# Designing a nanobody against a DUF6686 family protein

The target is a DUF6686 family protein from Cytophagales.

Target sequence: MSNSLQLIEQNDFAYSAQCQKTSHLQMSFGNVSLMMTPKEFSLLKKHVQDTLINIKDIRCPHCRDIFIKTSVTNMSFLFSYDELCHMHDIMVNTLTMLEVQSILDKKE

Starting nanobody (both chains are numbered sequentially): QVQLVESGGGLVQAGDSLRLSCAASGLTSNTYLMGWFRQAPGREREFVASIGLSDGIKYGTDSVKGRFAISRDNAKNTMYLQMNSLKPEDTAVYYCAALYRDGDDKVDAYWGQGTQVTVSS

In silico complex, binder last:
């Protein structure tokens, strides 16, 4: 039985979707697809946000010179500042929509 | 104590504009987002727009995008919803909400009492 993914957010860089059966979140960009629990998604979003906040001098916002380490030894993602901003936007919007729906489901 | 008071609702004609205000007091440090919701008669409450205290703005549906604009005045703890090109389908009670974190994975909301917006054809 295949999982059903429902699109949540999309921009020019990435999209997010949620599996209706497991509530796991997919985020996809370029040739990469990440499947994560909601907690893992939130932790990655925080890591991306912290990385962006710590960038002091943006001389080439389209140049891919920002490394995001993965849990796989010897593997990192390489982003430009602009790409990482788009990734952050998708992650914030995705969580906002899930949280808003959670509030609406409480019927208050 | 947290209080949210909406104002600016009323009866207008299709094509008119209204500006809603939500005056907030007593917000706690764990509040991270404010938003507008609406409920038409016989329908479930729906998301209209939100504004994060440090994050961006989000709109609910395509029919709202381009017609409504959310903004916030941090100095006055007041959120606004500018509603342009109003349609009869926008008729609803509009609610202000302040979302807060009650733990790592828990989100809840304080709600206002609502303000009626009625758009006649």
């Amino acid at each position: 039985m295949s999982n059903s993914l429902q699109l949540i957010e999309q921009n020019d860089f990435a999209y997010s979707a949620q599996c209706q059966k497991t509530s796991h979140l997919q985020m996809s960009f370029g040739n990469v697809s990440l499947m994560m629990t909601p907690k893992e998604f939130s932790l990655l979003k925080k890591h991306v946000q912290d990385t962006l906040i710590n960038i002091k001098d943006i001389r080439c916002p389209h140049c891919r010179d920002i490394f995001i380490k993965t849990s796989v030894t010897n593997m990192s993602f390489l982003f430009s500042y602009d790409e990482l901003c788009h990734m952050h936007d998708i992650m914030v919007n995705t969580l906002t929509m899930l949280e808003v729906q959670s509030i609406l489901d409480k019927k208050e | 104590q947290v209080q949210l008071v909406e104002s600016g609702g009323g009866l207008v004609q299709a094509g008119d504009s209204l500006r809603l205000s939500c005056a907030a007091s007593g917000l706690t440090s764990n509040t991270y987002l404010m938003g507008w919701f609406r409920q038409a008669p016989g329908r479930e409450r729906e998301f209209v727009a939100s504004i994060g205290l440090s994050d961006g703005i989000k709109y609910g549906t395509d029919s709202v995008k381009g017609r409504f604009a959310i903004s916030r005045d941090n100095a006055k703890n007041t959120m606004y919803l500018q509603m342009n090109s109003l349609k009869p389908e926008d008729t609803a009670v509009y609610y202000c909400a302040a979302l807060y974190r009650d733990g790592d994975d828990k989100v809840d909301a304080y709600w206002g009492q609502g303000t009626q917006v009625t758009v006649s054809s």

All structures here are computed, and every outcome is a prediction drawn from the modelled interface, not a measurement.

## Round 1: V107N

Problem: The binder's V107, in CDR3, packs against target E99 and I103, and its backbone hydrogen-bonds to target K106. Is V107N predicted to bind less well than the starting design?

Solution: Yes, far less well. The variant has no reliable modelled pose. A polar amide is probably a poor substitute for valine against the hydrophobic I103. The starting design remains the running best.

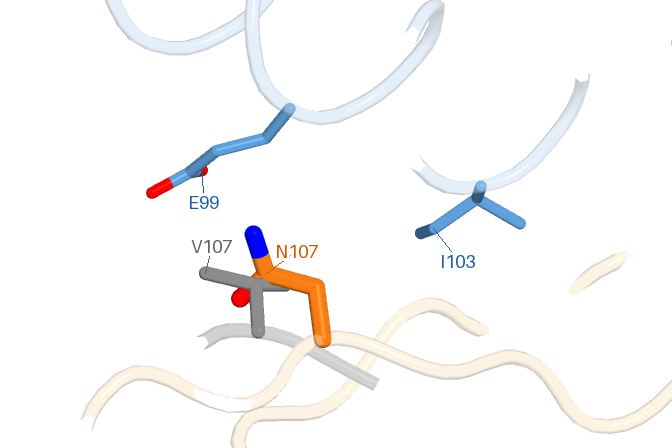
V107N near target E99 and I103, with the old side chain in gray, the new one in orange and target residues in blue. Each close-up shows one of several predicted models, with close polar atoms joined by dashes; the description keeps to bonds found in a majority of the models.

## Round 2: D108N

Problem: Next along CDR3, D108 forms a salt bridge with K106, in a target loop. Does D108N enhance predicted binding?

Solution: No, it is essentially unaltered. N108 hydrogen-bonds to the same lysine, which suggests that a neutral polar partner is enough. The mutation is not kept.

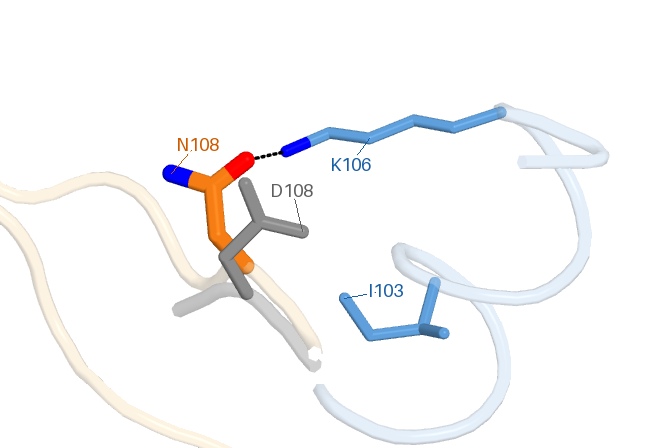
D108N beside target I103 and K106.

## Round 3: A109D

Problem: The small A109 of CDR3 rests against target I103. Is A109D predicted to be the better binder?

Solution: No, it is predicted to be far worse and is dropped. The model cannot place it with confidence. Aspartate likely brings unwelcome bulk and charge to a close hydrophobic contact.

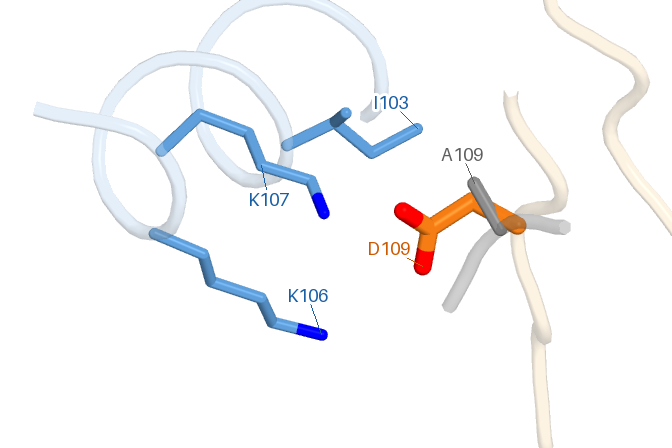
A109D with target I103, K106 and K107.

## Round 4: Y32I/L33P/L99I

Problem: In CDR1, Y32 hydrogen-bonds to and packs against target E99, while L33 only grazes target T96. In CDR3, L99 lies against target I103. Will Y32I/L33P/L99I let the binder engage more strongly in the model?

Solution: No, much less strongly, so it is discarded. No dependable pose emerges. Isoleucine cannot make the hydrogen bond of Y32, proline may distort the backbone, and I99 may fit differently from leucine, but these effects cannot be separated.

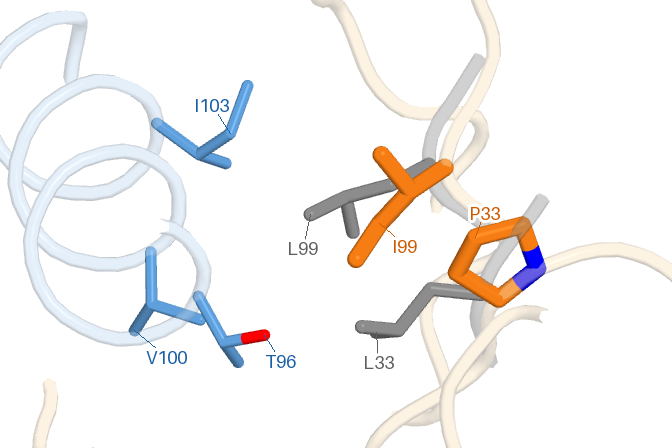
L99I and L33P, laid onto the earlier design's pose, with target T96, V100 and I103.

## Round 5: A109L

Problem: Consider again the binder's A109, which touches target I103. Is A109L expected to make the binder stick better?

Solution: No, predicted binding is far worse, and alanine stays. The binding pose becomes uncertain. Since both a charged and a hydrophobic replacement fare badly, the likely constraint is space.

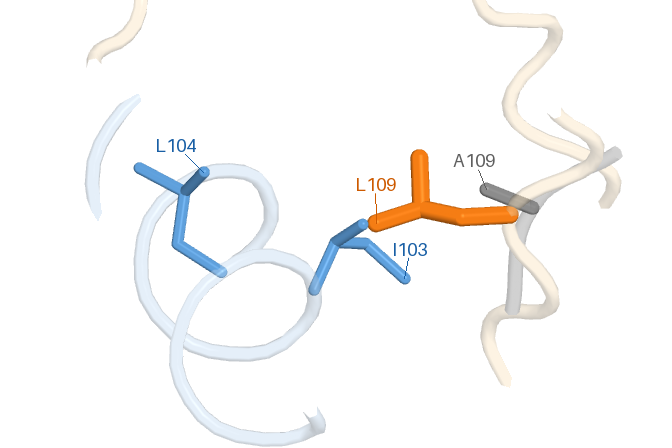
A109L, laid onto the earlier design's pose, with target I103 and L104.

## Round 6: R101I

Problem: R101 in CDR3 forms a salt bridge with target E99. Is R101I predicted to bind less well than the running best?

Solution: Yes, by a wide margin, so arginine stays. I101 makes no lasting contact with the target. Isoleucine has neither the reach nor the charge of arginine, and losing the salt bridge probably explains the drop.

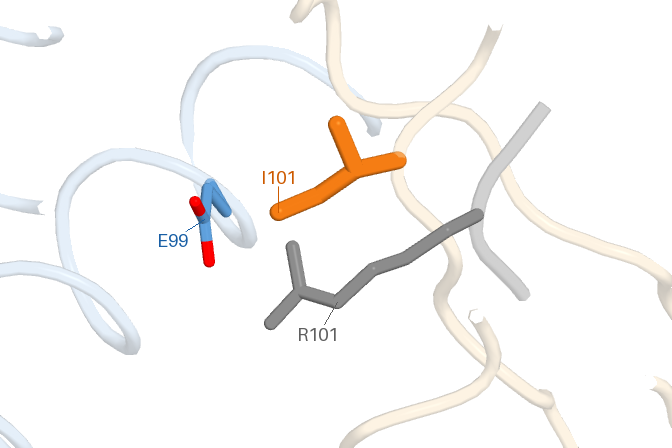
R101I and target E99.

## Round 7: Y32N/S50A/L99F

Problem: The binder's Y32 hydrogen-bonds to and packs against target E99, S50 in CDR2 brushes target T96, and L99 meets target I103. Does Y32N/S50A/L99F enhance predicted binding?

Solution: No, it reduces it greatly and is not kept. The model finds no convincing placement. Asparagine may be too short to replace the ring at 32, or phenylalanine too bulky at 99, though no single mutation can be blamed.

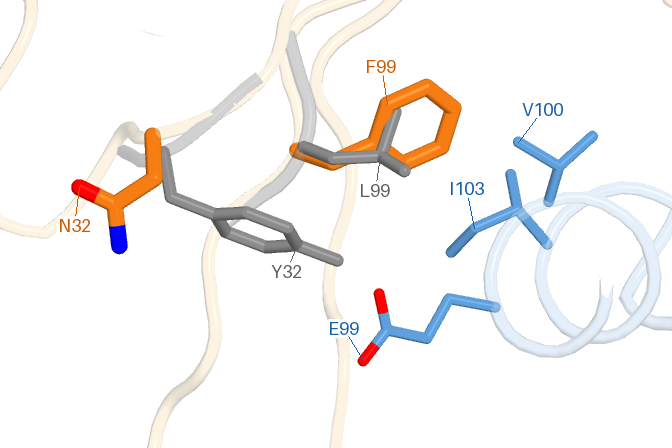
Y32N and L99F, laid onto the earlier design's pose, with target E99, V100 and I103.

## Round 8: S50D/V107I/D108N

Problem: On the binder, S50 lightly touches target T96, V107 contacts target E99, I103 and K106, and D108 pairs with that lysine. Is S50D/V107I/D108N predicted to be the better binder?

Solution: No, it is predicted to be far worse and is set aside. Its pose is unreliable. D108N alone is tolerated, so suspicion falls on the new charge at 50, the extra bulk at 107, or the combination.

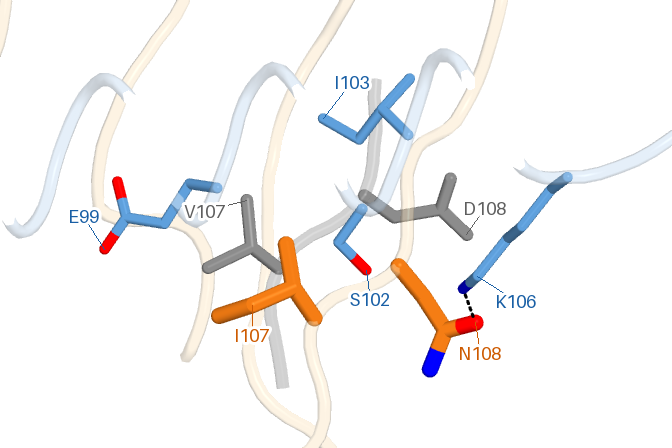
V107I and D108N with target E99, S102, I103 and K106.

## Round 9: T31I

Problem: T31 in CDR1 has no consistent contact with the target. Will T31I let the binder engage more strongly in the model?

Solution: No, about as strongly. I31 also stays clear of the target, so its added hydrophobic surface presumably has nothing to cover. Threonine stays.

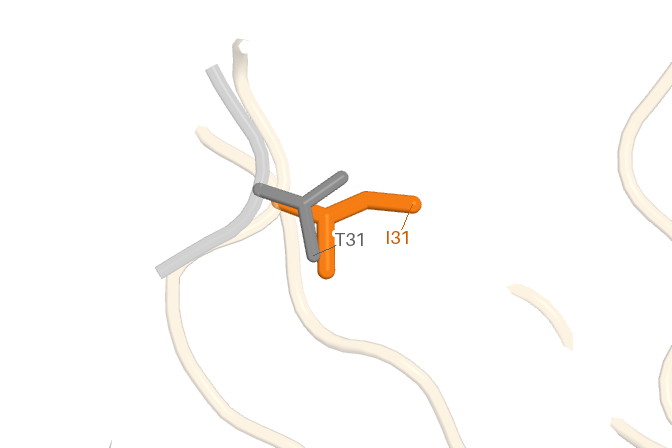
T31I, with no target residue close enough to be drawn.

## Round 10: D55N

Problem: D55 in CDR2 packs against V92, in a target helix. Is D55N expected to make the binder stick better?

Solution: No, predicted binding stays roughly where it was, and the mutation is not kept. N55 retains the V92 contact and adds a hydrogen bond to target T96. That bond may merely replace one with water, yielding little net gain.

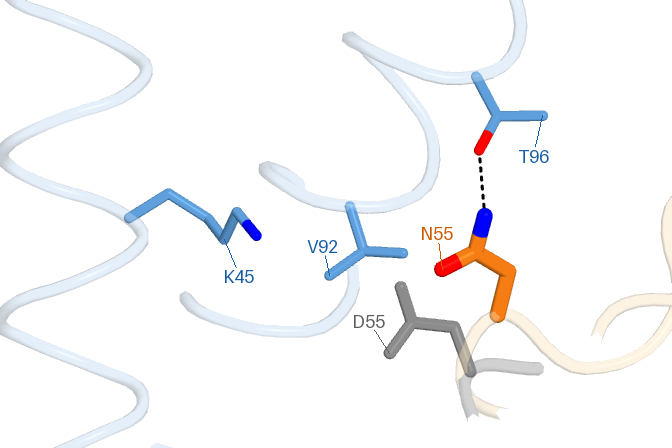
D55N with target K45, V92 and T96.

## Round 11: K58T/D105G/D108Y

Problem: K58 in CDR2 forms a salt bridge with E9, on a target strand, and lies against target N93, T96 and M97. In CDR3, D105 makes no regular target contact and D108 pairs with target K106. Is K58T/D105G/D108Y predicted to bind less well than the running best?

Solution: No, about as well, and the running best is unchanged. T58 only skims target N93, Y108 only skims target I103, and G105 makes no regular contact. New contacts may offset the lost salt bridges: binder L33 meets target T96, binder I57 meets target V92, and binder Y59 hydrogen-bonds to target E9.

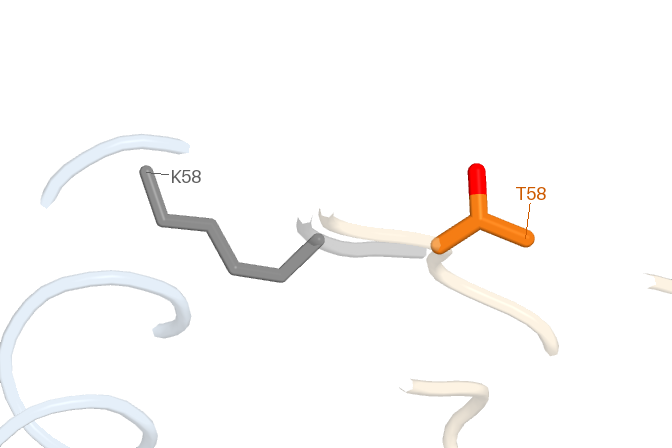
K58T, with the old binder laid onto the new pose and no target residue close enough to be drawn.

## Round 12: I57Y

Problem: I57 in CDR2 of the running best has no stable contact with the target. Does I57Y enhance predicted binding?

Solution: Yes, it does, and this variant becomes the running best. Y57 hydrogen-bonds to target D89 and N93 and packs against D89 and V92. Nearby, binder Y59 gains packing on N93, while binder K58 loses its E9 salt bridge and M97 contact. Tyrosine seems to suit this mixed patch, offering a ring for the valine and a hydroxyl for the polar residues.

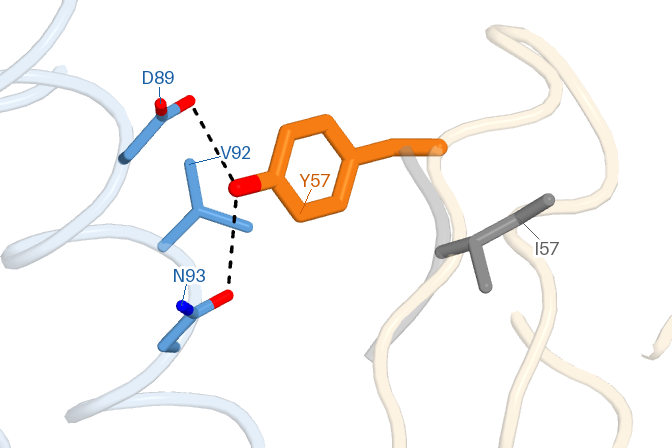
I57Y with target D89, V92 and N93, the old binder laid onto the new pose.

## Round 13: Y59N

Problem: In the running best, Y59 of CDR2 hydrogen-bonds to target E9 and packs against E9, N93, T96 and M97. Is Y59N predicted to be the better binder?

Solution: No, it is predicted to be worse, so tyrosine stays. N59 makes only a hydrogen bond to target N93. The short amide apparently cannot cover the helix surface and reach E9 as tyrosine does.

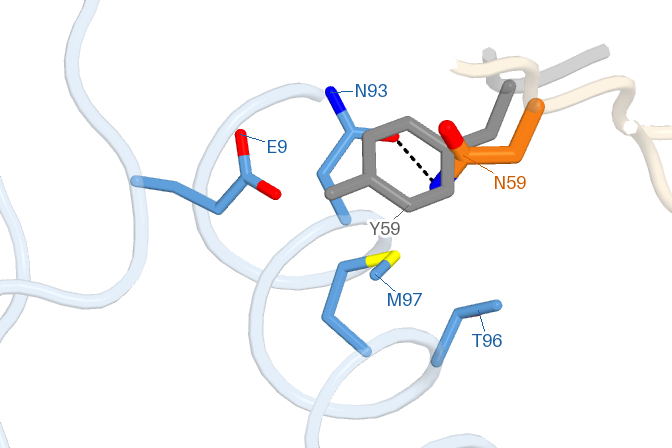
Y59N with target E9, N93, T96 and M97.

## Round 14: D108S

Problem: The binder's D108 still forms its salt bridge with target K106. Will D108S let the binder engage more strongly in the model?

Solution: No, about as strongly, and it is not kept. S108 hydrogen-bonds to K106, while binder framework residue F47 loses contact with target M97. Once again, the charge at 108 appears dispensable.

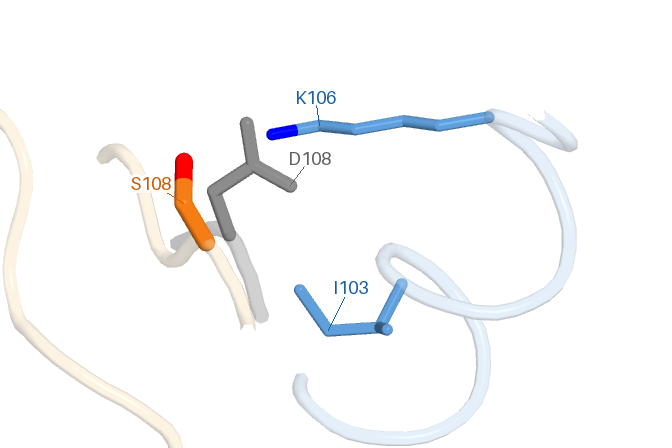
D108S beside target I103 and K106.

## Round 15: Y57L/Y59N/A109M

Problem: The binder's Y57 contacts target D89, V92 and N93, its Y59 spans target E9, N93, T96 and M97, and its A109 touches target I103. Is Y57L/Y59N/A109M expected to make the binder stick better?

Solution: No, predicted binding is far worse, and the variant is dropped. It has no trustworthy pose. Y59N already hurts alone, and losing the other tyrosine and enlarging residue 109 plausibly add to the damage.

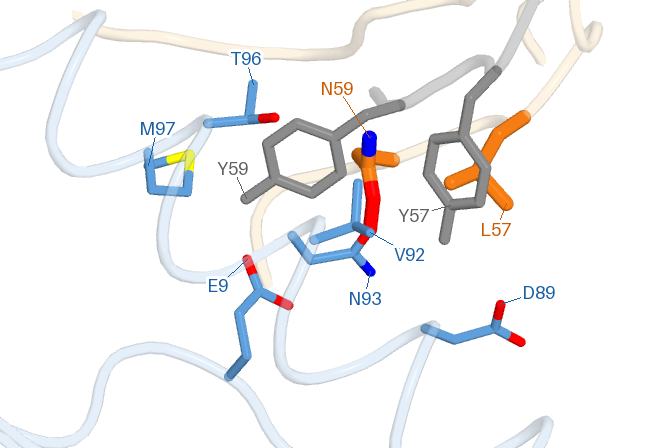
Y59N and Y57L with target E9, D89, V92, N93, T96 and M97.

## Round 16: Y57L/L99F/A109W

Problem: The binder's Y57 hydrogen-bonds to target D89 and N93 and touches V92, while its L99 and A109 both meet target I103. Is Y57L/L99F/A109W predicted to bind less well than the running best?

Solution: Yes, far less well, so it is discarded. The model cannot settle on a pose. Two large rings may crowd I103, although their effect cannot be separated from that of Y57L.

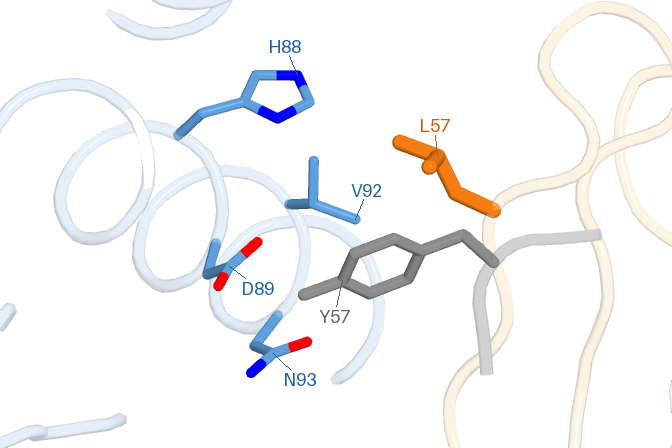
Y57L with target H88, D89, V92 and N93.

## Round 17: Y57L

Problem: Now take the binder's Y57 alone, with its hydrogen bonds to target D89 and N93 and its packing on D89 and V92. Does Y57L enhance predicted binding?

Solution: No, it reduces it, and tyrosine stays. L57 keeps only the V92 contact, and the distant salt bridge between binder D108 and target K106 also disappears. Both leucine and isoleucine trail tyrosine here, suggesting that hydrophobicity alone is insufficient.

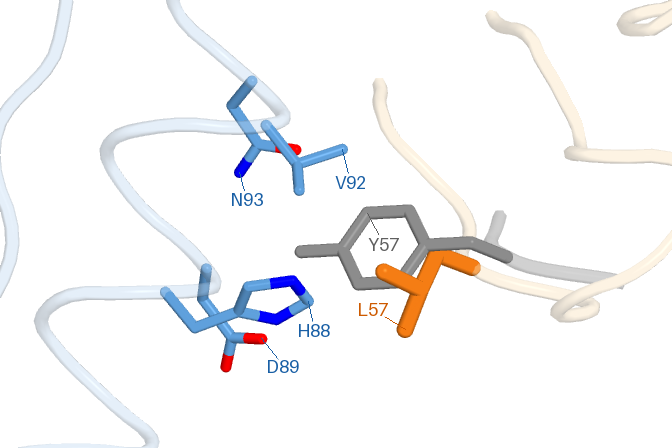
Y57L on its own, with target H88, D89, V92 and N93.

## Round 18: Y32H/G52Q/D108N

Problem: The binder's Y32 hydrogen-bonds to and packs against target E99, G52 in CDR2 has no persistent target contact, and D108 pairs with target K106. Is Y32H/G52Q/D108N predicted to be the better binder?

Solution: Yes, it is predicted to be better and becomes the running best. H32 preserves both interactions with E99, Q52 just reaches target T96, and N108 hydrogen-bonds to K106. D108N alone made little difference earlier, which hints at the other two mutations, but neither is isolated and the contacts do not clearly explain the gain.

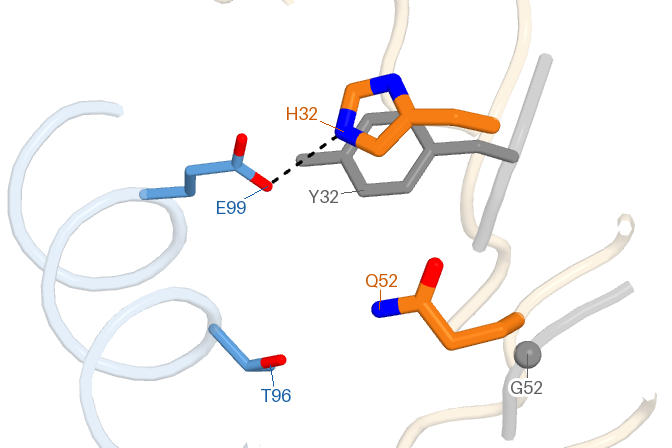
Y32H and G52Q with target T96 and E99.

## What this target wants from a binder

The best design overall carries Y32H/G52Q/I57Y/D108N. It is predicted to bind far better than the starting design, with moderate confidence in its modelled interface.

Final sequence: QVQLVESGGGLVQAGDSLRLSCAASGLTSNTHLMGWFRQAPGREREFVASIQLSDGYKYGTDSVKGRFAISRDNAKNTMYLQMNSLKPEDTAVYYCAALYRDGDDKVNAYWGQGTQVTVSS

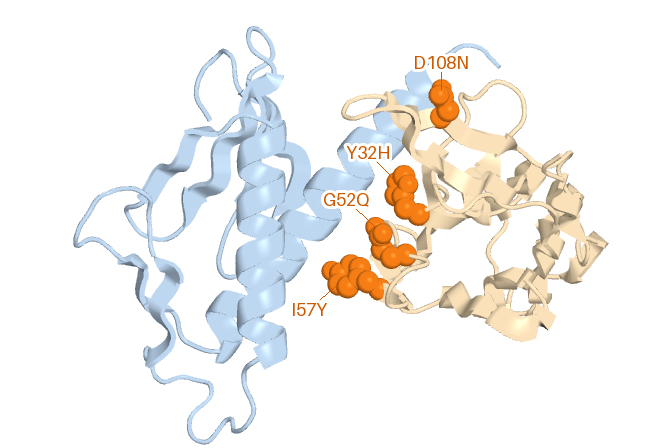
The whole final complex, with the target in pale blue, the binder in pale orange and side chains that differ from the start as orange spheres.

The predictions favor tyrosines at binder positions 57 and 59, where a ring can pack and a hydroxyl can hydrogen-bond. Y57 serves target D89, V92 and N93, while Y59 spans target E9, N93, T96 and M97. Aliphatic residues at 57 and asparagine at 59 do less well.

At target E99, they favor a salt bridge from binder R101 and a hydrogen-bonding ring, histidine or tyrosine, at binder position 32. Target K106 appears content with aspartate, asparagine or serine at binder position 108.

Around target I103, they favor a snug hydrophobic fit from binder L99, V107 and A109. Every variant altering these fares far worse, though L99 changes only alongside other mutations. Binder framework residues F37, R45, F47 and W111 extend the packing across target M97, V100, I103 and L104, but their replacement is untested.

The changes to avoid, according to the predictions, are enlarging binder residue 109, putting a polar side chain at 107, trading R101 for a hydrophobic residue, and removing either the 57 or the 59 tyrosine.